# Side-chain chemistry at a nanobody interface with BolA

A surface that mixes charged side chains, hydrophobic patches and exposed backbone is difficult to bind, because covering the nonpolar parts also strips water from polar groups, which then need new partners. The site examined here, on the BolA protein from Alphaproteobacteria, posed this problem across a helix, a neighbouring strand and the adjoining loops. All structures and binding outcomes described below came from computation, and none from experiment.

Target sequence: MTQSDNSPTVPVNAPQTGDRKTRIARILEQDLQPEILRIEDESHRHAGHGGWREGGETHYDIVVVASAFTGKSRIDRQRHINALLAEEFNTGLHALALTTLTPAEAAERGIA

Starting nanobody sequence: QVQLQESGGGLVQAGGSLRLSCAASGSISNIDATTWYRQAPGKQREWVATMYRNGIIYYASSVEGRFTLSRDNAKNTVYLQMNSLKPEDTAVYYCNLRQGSSGYWGQGTQVTVSS

Backbone model:
Amino acid sequence: MTQSDNSPTVPVNAPQTGDRKTRIARILEQDLQPEILRIEDESHRHAGHGGWREGGETHYDIVVVASAFTGKSRIDRQRHINALLAEEFNTGLHALALTTLTPAEAAERGIA
Amino acid sequence: QVQLQESGGGLVQAGGSLRLSCAASGSISNIDATTWYRQAPGKQREWVATMYRNGIIYYASSVEGRFTLSRDNAKNTVYLQMNSLKPEDTAVYYCNLRQGSSGYWGQGTQVTVSS
Repeated sequence: MTQSDNSPTVPVNAPQTGDRKTRIARILEQDLQPEILRIEDESHRHAGHGGWREGGETHYDIVVVASAFTGKSRIDRQRHINALLAEEFNTGLHALALTTLTPAEAAERGIA
Repeated sequence: QVQLQESGGGLVQAGGSLRLSCAASGSISNIDATTWYRQAPGKQREWVATMYRNGIIYYASSVEGRFTLSRDNAKNTVYLQMNSLKPEDTAVYYCNLRQGSSGYWGQGTQVTVSS
């Protein structure tokens, strides 16, 4: 049978079959109640990956600004988010680029 | 002492529309996010949508394409326009408003969609 693991056939931004962005938004909103939440599907930068089941939703860039991060190390913040999104990793999320900031840190970096 | 007032709920037939409002009473500035939740009898509270201060909006999959958040900055009010309503949208709708580490909740407004 076909062991060809991927046919890169569906263009990025075909959100009809997937709602991973929406699930991530719900999970992070409910747990962290962030002041800023930006979620971008960056799967297009990794075209040719996951094409056997297209729709993208494999690579995300997330910026989370939350006062809940105050007093927590960057590593602890990332572990927390990775744990929250474990089921997404189990169901096709391959890579996550995280920016995790307190409101004070975000202000210093001009992220609003 | 900030209180939220949800309004616009009611009874509507399937396929109809309602517009919910969430307005703060009192002086509130620097609102970080406004979120709508809903809860039907016997079910867990369901996230519906969040609008962040910078205008970014996320919707639950069950309502995307049918519901639209908007804001009137002059009135400090957020609206949830609900189109193409279905019986499964029947619920009490709650507005949550966040400012820093503070969160404010309204009392809820009932939406009932008859078949």

Residues were numbered sequentially along each chain, without an antibody numbering scheme. The target's helix presented Lys21, Thr22, Ala25, Arg26 and Glu29, a loop supplied Gln33 and Pro34, and the strand contributed Glu35, Ile36, Leu37, Arg38 and Ile39. The nanobody met this surface with its binding loops, CDR1, CDR2 and CDR3, and with framework Trp47. Each mutant was made from the running best, initially the starting design, and compared with it.

## Tyr59 to Gly

Swapping Tyr59 to Gly in CDR2 strengthened the modelled interaction. Both the tyrosine and the glycine only grazed target Thr22. The pose shifted, and binder Tyr58 lost its hydrogen bond to the backbone of target Leu37, so the contacts did not explain the gain. Glycine's flexibility may have let the binder settle more comfortably. This mutant became the running best.

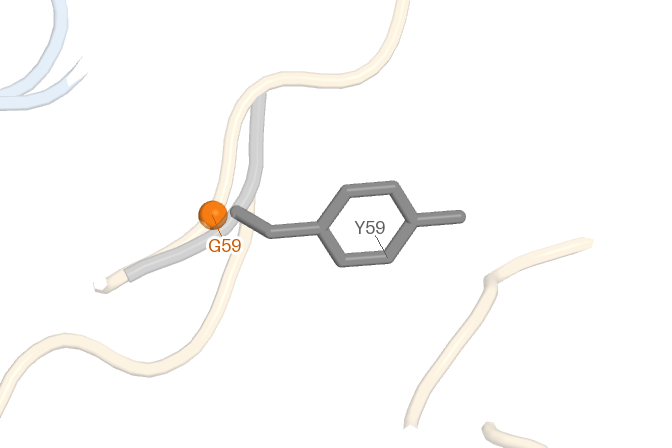
Tyr59 (gray) to Gly (orange), with the old binder laid onto the new pose and no target residue (blue in other close-ups) near enough to be drawn. The close-ups each come from a single predicted structure, whose polar contacts are dashed; the description keeps to bonds found in a majority of the models.

## Thr35 to Ile

The modelled interaction became far weaker when binder Thr35, in CDR1, was changed to Ile. The threonine had made marginal contact with target Glu29, whereas the mutant could not be placed reliably on the target. A larger, wholly nonpolar side chain may have been a poor neighbour for that carboxylate, and Thr35 was kept.

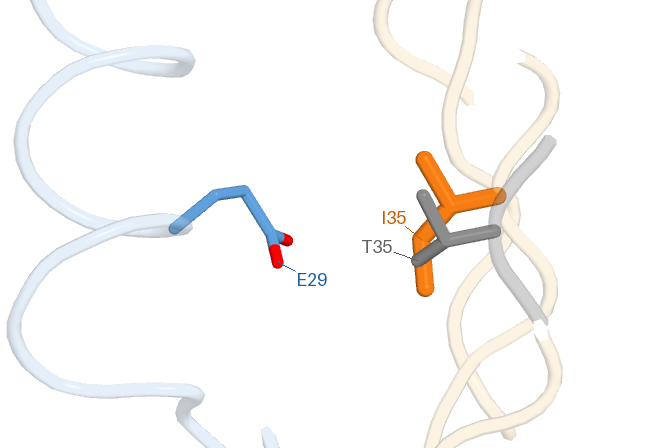
The swap of binder Thr35 to Ile, shown with target Glu29.

## Arg98 to Gln

Changing Arg98 to Gln in CDR3 greatly weakened the modelled interaction. The arginine had formed a salt bridge with target Glu29, hydrogen-bonded to the backbone of Gln33 and Pro34, and rested against Gln33. No dependable pose emerged for the mutant. Glutamine can donate hydrogen bonds, but it is shorter and neutral, and probably could not link helix and loop in the same way.

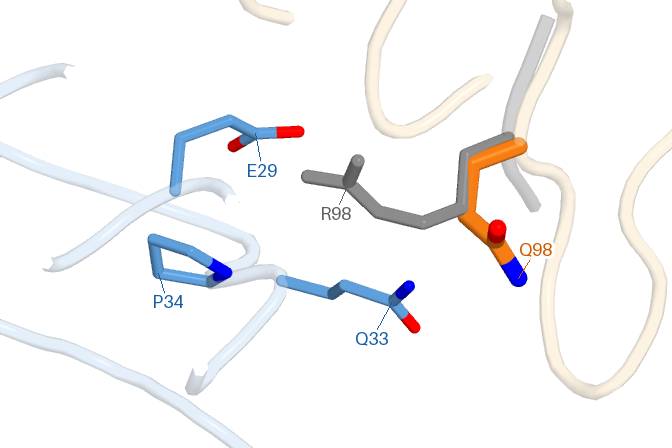
Arg98 to Gln, laid onto the earlier design's pose beside target Glu29, Gln33 and Pro34.

## Thr50 to Tyr and Arg98 to His

Together, Thr50 to Tyr in CDR2 and Arg98 to His in CDR3 gave a much weaker modelled interaction. The threonine had lain at the edge of target Glu29, the arginine's salt-bridge partner, and the mutant's placement was uncertain. Tyrosine may have crowded that carboxylate, while the short, largely neutral histidine may have failed to pair with it. The two effects could not be separated.

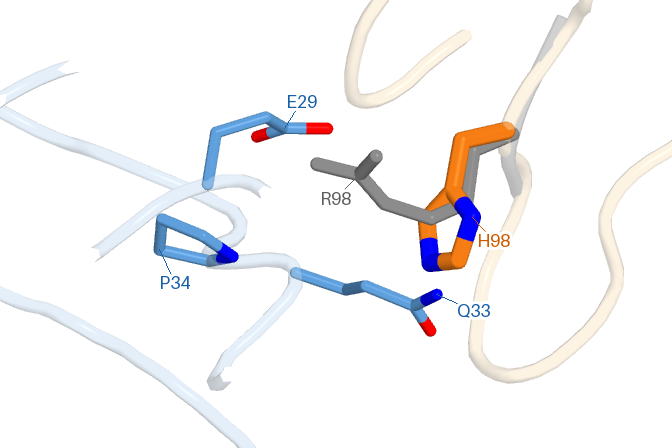
Arg98 to His, superimposed on the earlier pose with target Glu29, Gln33 and Pro34.

## Arg98 to Phe

With binder Arg98 swapped to Phe, the modelled interaction was again far weaker. No credible arrangement replaced the one in which arginine had engaged target Glu29, Gln33 and Pro34. Phenylalanine offers packing surface but neither charge nor a side-chain hydrogen-bond donor, which suggested that bulk alone was insufficient here.

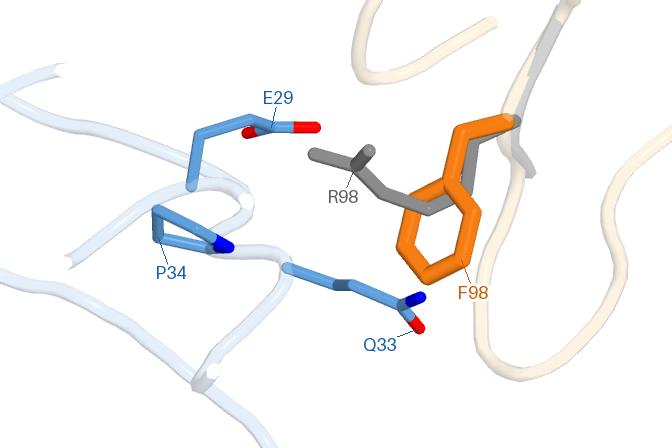
Arg98 to Phe, placed on the earlier pose next to target Glu29, Gln33 and Pro34.

## Tyr58 to Phe

The swap of Tyr58 to Phe in CDR2 sharply weakened the modelled interaction. The tyrosine had nestled against target Lys21, Ala25, Leu37 and Ile39, spanning helix and strand, and had hydrogen-bonded to the Ile39 backbone. Phenylalanine lacks only the hydroxyl, yet the mutant had no well-defined pose. That group was therefore probably needed to hold the ring in place.

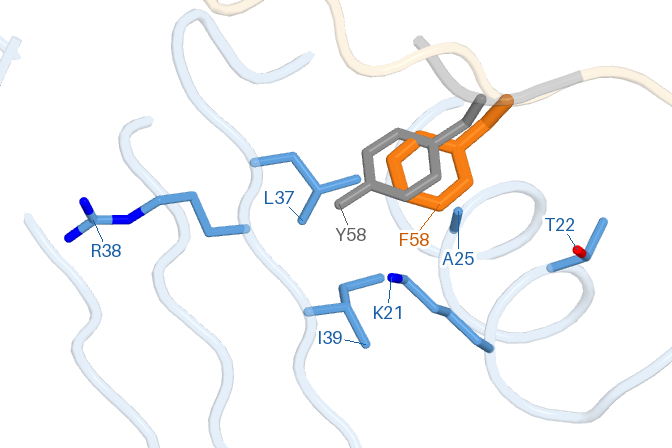
Tyr58 to Phe among target Lys21, Thr22, Ala25, Leu37, Arg38 and Ile39.

## Tyr52 to Gly

A weaker modelled interaction followed the change of Tyr52 to Gly in CDR2. The tyrosine had hydrogen-bonded to target Glu29 and lain against Pro34 and Leu37. Glycine made no lasting contact, and the nanobody adopted a different pose, presumably because it had lost both a polar anchor and a nonpolar surface.

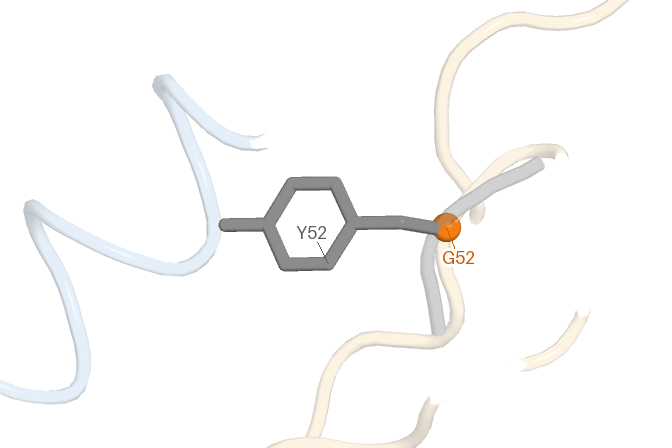
Tyr52 to Gly, with the old binder laid onto the new pose and no target residue close enough to appear.

## Tyr52 to Arg

Swapping binder Tyr52 to Arg left the modelled interaction far weaker. The tyrosine's contacts with target Glu29, Pro34 and Leu37 gave way to an unresolved binding mode. Arginine might in principle have paired with Glu29, but binder Arg98 already did so. Another long, positive side chain may have repelled Arg98 while fitting poorly into the space of a flat ring.

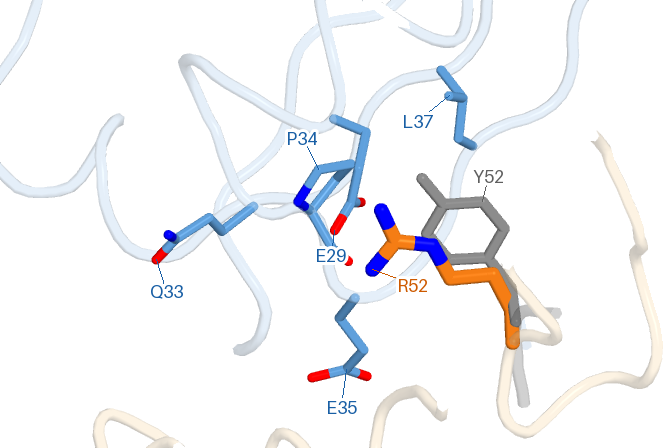
Tyr52 to Arg, overlaid on the earlier pose with target Glu29, Gln33, Pro34, Glu35 and Leu37.

## Tyr58 to Val and Gly59 to Arg

The adjacent CDR2 swaps Tyr58 to Val and Gly59 to Arg made the modelled interaction much weaker. The mutant could not be positioned with any certainty. Valine probably lacked the reach to cover target Lys21, Ala25, Leu37 and Ile39, and had no hydroxyl for the Ile39 backbone. Arginine added bulk where glycine had just brushed target Thr22, but its share of the loss was unknown.

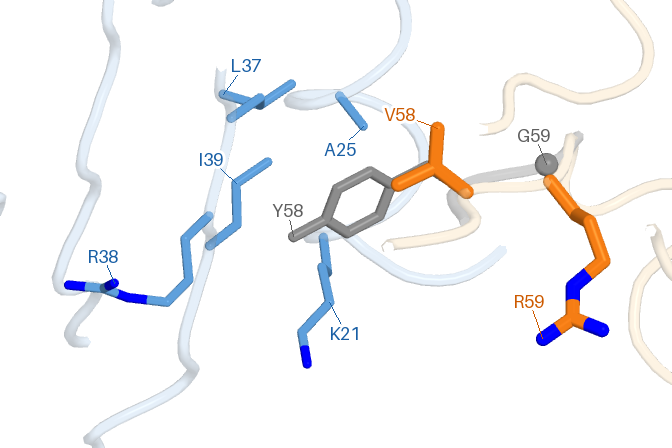
Tyr58 to Val and Gly59 to Arg, laid onto the earlier pose with target Lys21, Ala25, Leu37, Arg38 and Ile39.

## Asn96 to Asp

When Asn96 in CDR3 was changed to Asp, the modelled interaction weakened. Neither residue touched the target consistently, although the pose moved, so direct contacts offered no explanation. The added negative charge may have acted indirectly, perhaps by disturbing binder Arg98.

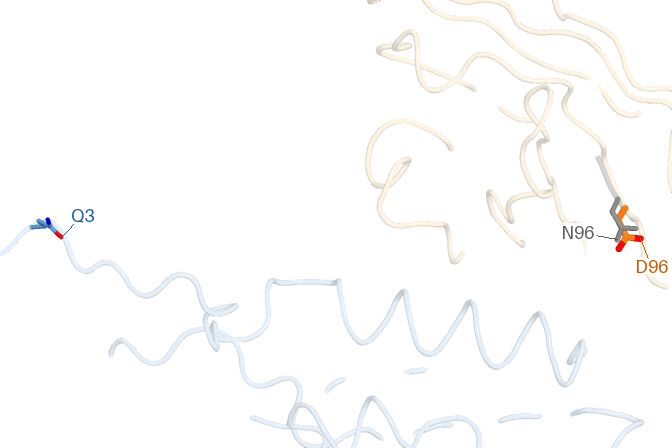
Asn96 to Asp, shown with target Gln3.

## Thr50 to Arg and Asn96 to Phe

Combining Thr50 to Arg in CDR2 with Asn96 to Phe in CDR3 weakened the modelled interaction severely. Thr50 had only skimmed target Glu29, and Asn96 had held no persistent contact, yet the mutant yielded no trustworthy pose. Either larger side chain could have displaced neighbours that did engage the target, but neither was tested alone.

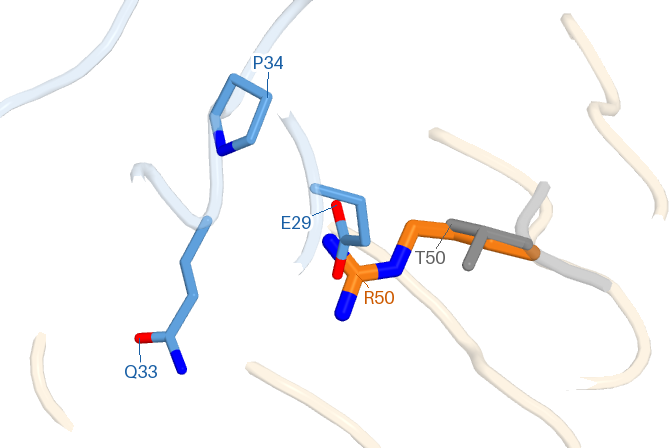
Thr50 to Arg, superimposed on the earlier pose beside target Glu29, Gln33 and Pro34.

## Tyr58 to Ser

The mutant carrying Tyr58 to Ser had a far weaker modelled interaction. Its position on the target was undetermined. Serine retained a hydroxyl, but probably held it too far from the backbone of target Ile39, and had no ring to cover Lys21, Ala25 and Leu37. Taken with the phenylalanine mutant, this suggested that ring and hydroxyl were needed together.

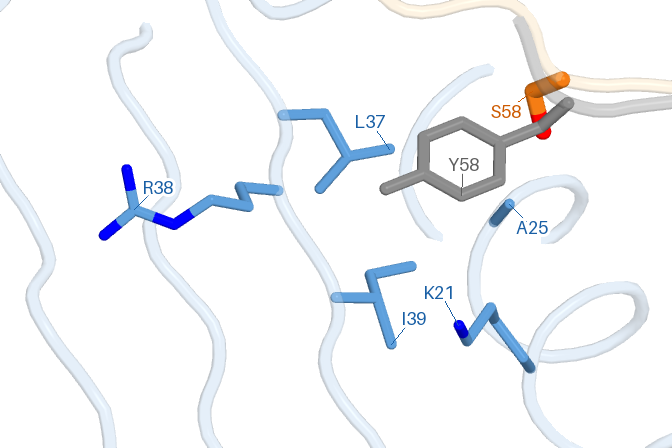
Tyr58 to Ser, placed on the earlier pose among target Lys21, Ala25, Leu37, Arg38 and Ile39.

## Ile56 to Gln and Arg98 to Asn

The modelled interaction was much weaker with Ile56 to Gln in CDR2 and Arg98 to Asn in CDR3. The isoleucine had leaned on target Arg38, and the arginine had tied target Glu29 to the nearby loop. No reliable pose remained. Earlier mutants made loss of the arginine a plausible cause, although a contribution from Gln56 could not be excluded.

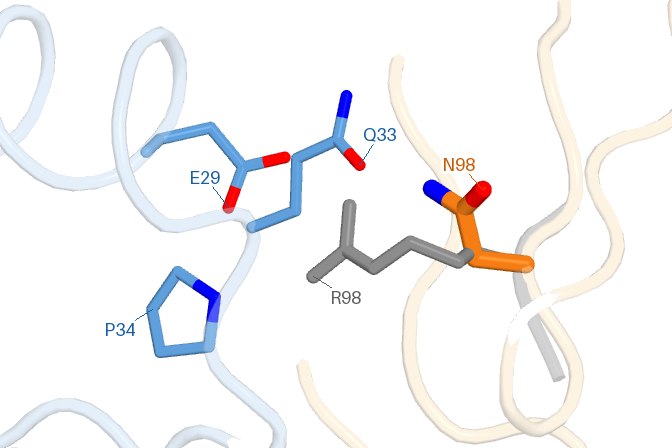
Arg98 to Asn, overlaid on the earlier pose with target Glu29, Gln33 and Pro34.

## Asp32 to Tyr

Changing Asp32 to Tyr in CDR1 made the modelled interaction far stronger. The aspartate had pressed against target Glu35, bringing like charges together, whereas tyrosine kept the contact without the charge. As the pose shifted, binder Arg53 gained a main-chain hydrogen bond with the Glu35 backbone, and binder Asn54 came to rest on target Ile36. Relief of repulsion probably let CDR2 settle against the strand, though the ring itself may also have helped. The running best now carried Tyr32 and Gly59.

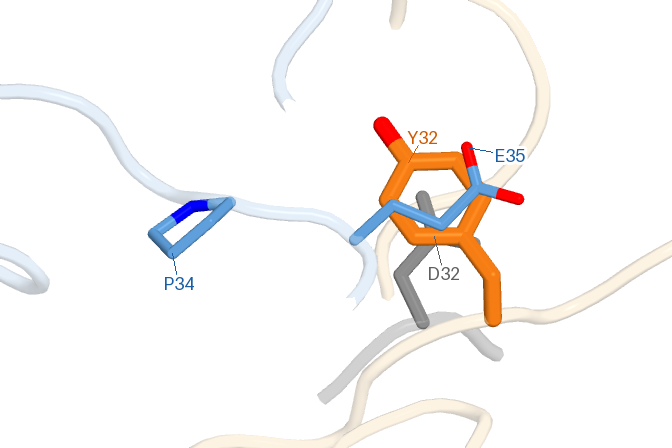
Asp32 to Tyr beside target Pro34 and Glu35.

## Tyr52 to Phe

On this background, swapping binder Tyr52 to Phe greatly weakened the modelled interaction. The ring still lay against target Pro34, Glu35 and Leu37, and now reached Ile36, but its hydrogen bond and packing with Glu29 disappeared. The pose shifted, and binder Arg53 lost its backbone bond to target Glu35. The hydroxyl thus appeared to keep CDR2 in register. Glycine had cost less, albeit on an earlier background, perhaps because an empty position allowed another pose more readily than a mismatched side chain did.

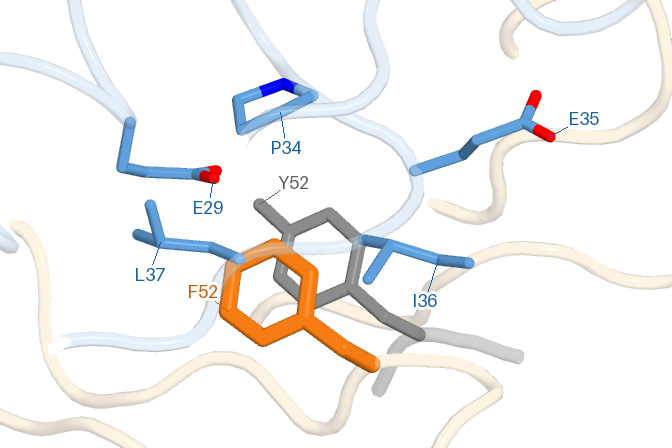
Tyr52 to Phe with target Glu29, Pro34, Glu35, Ile36 and Leu37.

## Arg98 to Leu

A far weaker modelled interaction resulted from changing binder Arg98 to Leu. In the running best, arginine had paired with target Glu29, touched Gln33 and hydrogen-bonded to the Pro34 backbone. The mutant found no convincing pose. Like every other replacement here, leucine lacked a long, positively charged side chain, the likeliest common reason for the losses.

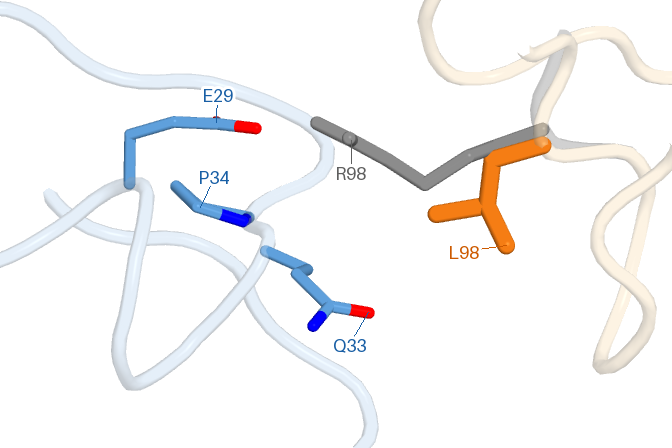
Arg98 to Leu, laid onto the earlier pose next to target Glu29, Gln33 and Pro34.

## Gly103 to Ser

Swapping Gly103 to Ser in CDR3 left the modelled interaction essentially unchanged. Neither residue was in sustained contact with the target, so the small added side chain apparently had little to gain or disturb. The running best retained glycine.

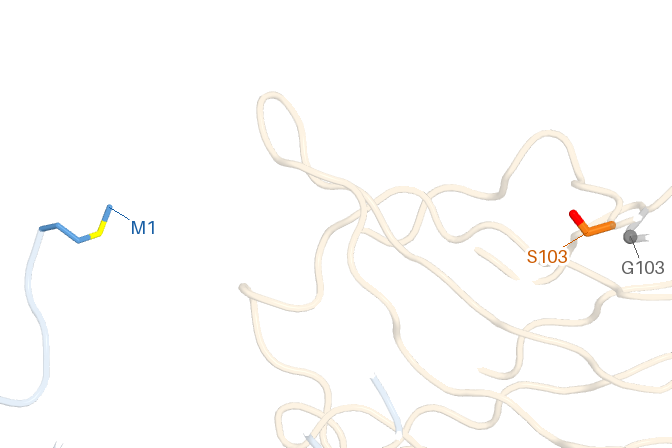
Gly103 to Ser, shown with target Met1.

## Ile56 to Ser and Ser101 to Asp

The modelled interaction grew stronger with Ile56 to Ser in CDR2 and Ser101 to Asp in CDR3. Binder position 56 exchanged packing against target Arg38 for a hydrogen bond to the Leu37 backbone. Where Ser101 had lacked a regular partner, Asp101 hydrogen-bonded to target Ser67. The pose also shifted. Either new bond could have contributed, and both swaps were carried forward.

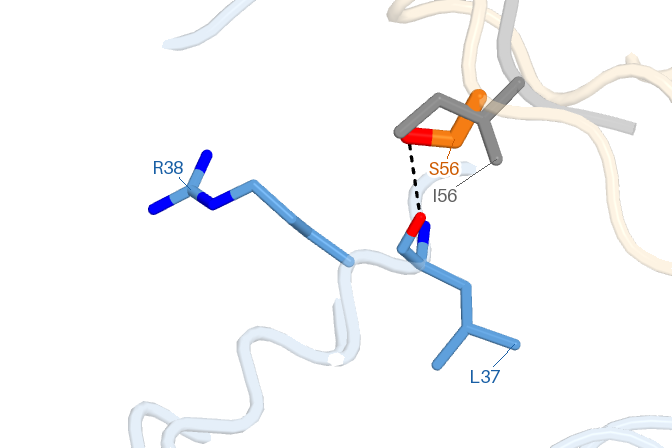
Ile56 to Ser beside target Leu37 and Arg38.

## The resulting design and the preferences of the site

The best design overall combined Asp32 to Tyr, Ile56 to Ser, Tyr59 to Gly and Ser101 to Asp. Its modelled interaction was far stronger than that of the starting nanobody, and its interface was predicted with confidence.

Final nanobody sequence: QVQLQESGGGLVQAGGSLRLSCAASGSISNIYATTWYRQAPGKQREWVATMYRNGSIYGASSVEGRFTLSRDNAKNTVYLQMNSLKPEDTAVYYCNLRQGDSGYWGQGTQVTVSS

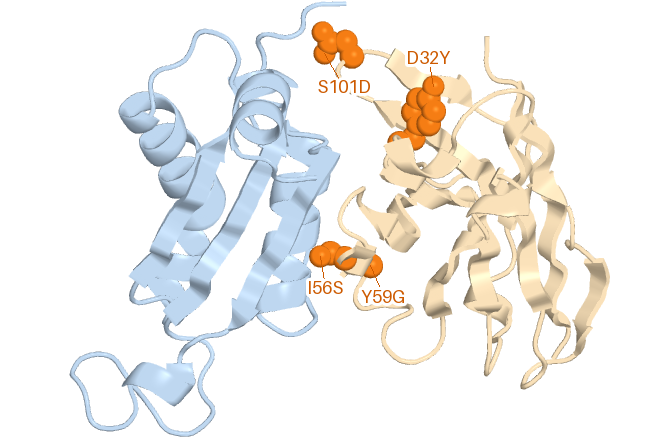
The whole final complex, with the target pale blue, the binder pale orange and the side chains that differ from the start as orange spheres.

The predictions favored an interface carried by binder Arg98, Tyr52 and Tyr58. Position 98 called for a long, positive side chain that could reach both target Glu29 and the adjacent loop backbone. Positions 52 and 58 each called for an aromatic ring bearing a hydroxyl, directed at target Glu29 and the Ile39 backbone, respectively.

Around this core, they favored neutral tyrosine over aspartate at binder position 32, although its contact with target Glu35 was not among those of the final pose, and glycine over tyrosine at 59. The small hydrogen-bonding residues Ser56 and Asp101 were supported only as a pair. Binder Glu64 ended up near target Asp19, a possible repulsion that went untested.

The predictions argued against negative charge beside target Glu35 or at binder position 96, and against replacing any of the three core residues, even tyrosine with phenylalanine. They also favored keeping small, polar threonines near target Glu29, at binder position 35 and, less certainly because it was changed only in double mutants, at position 50.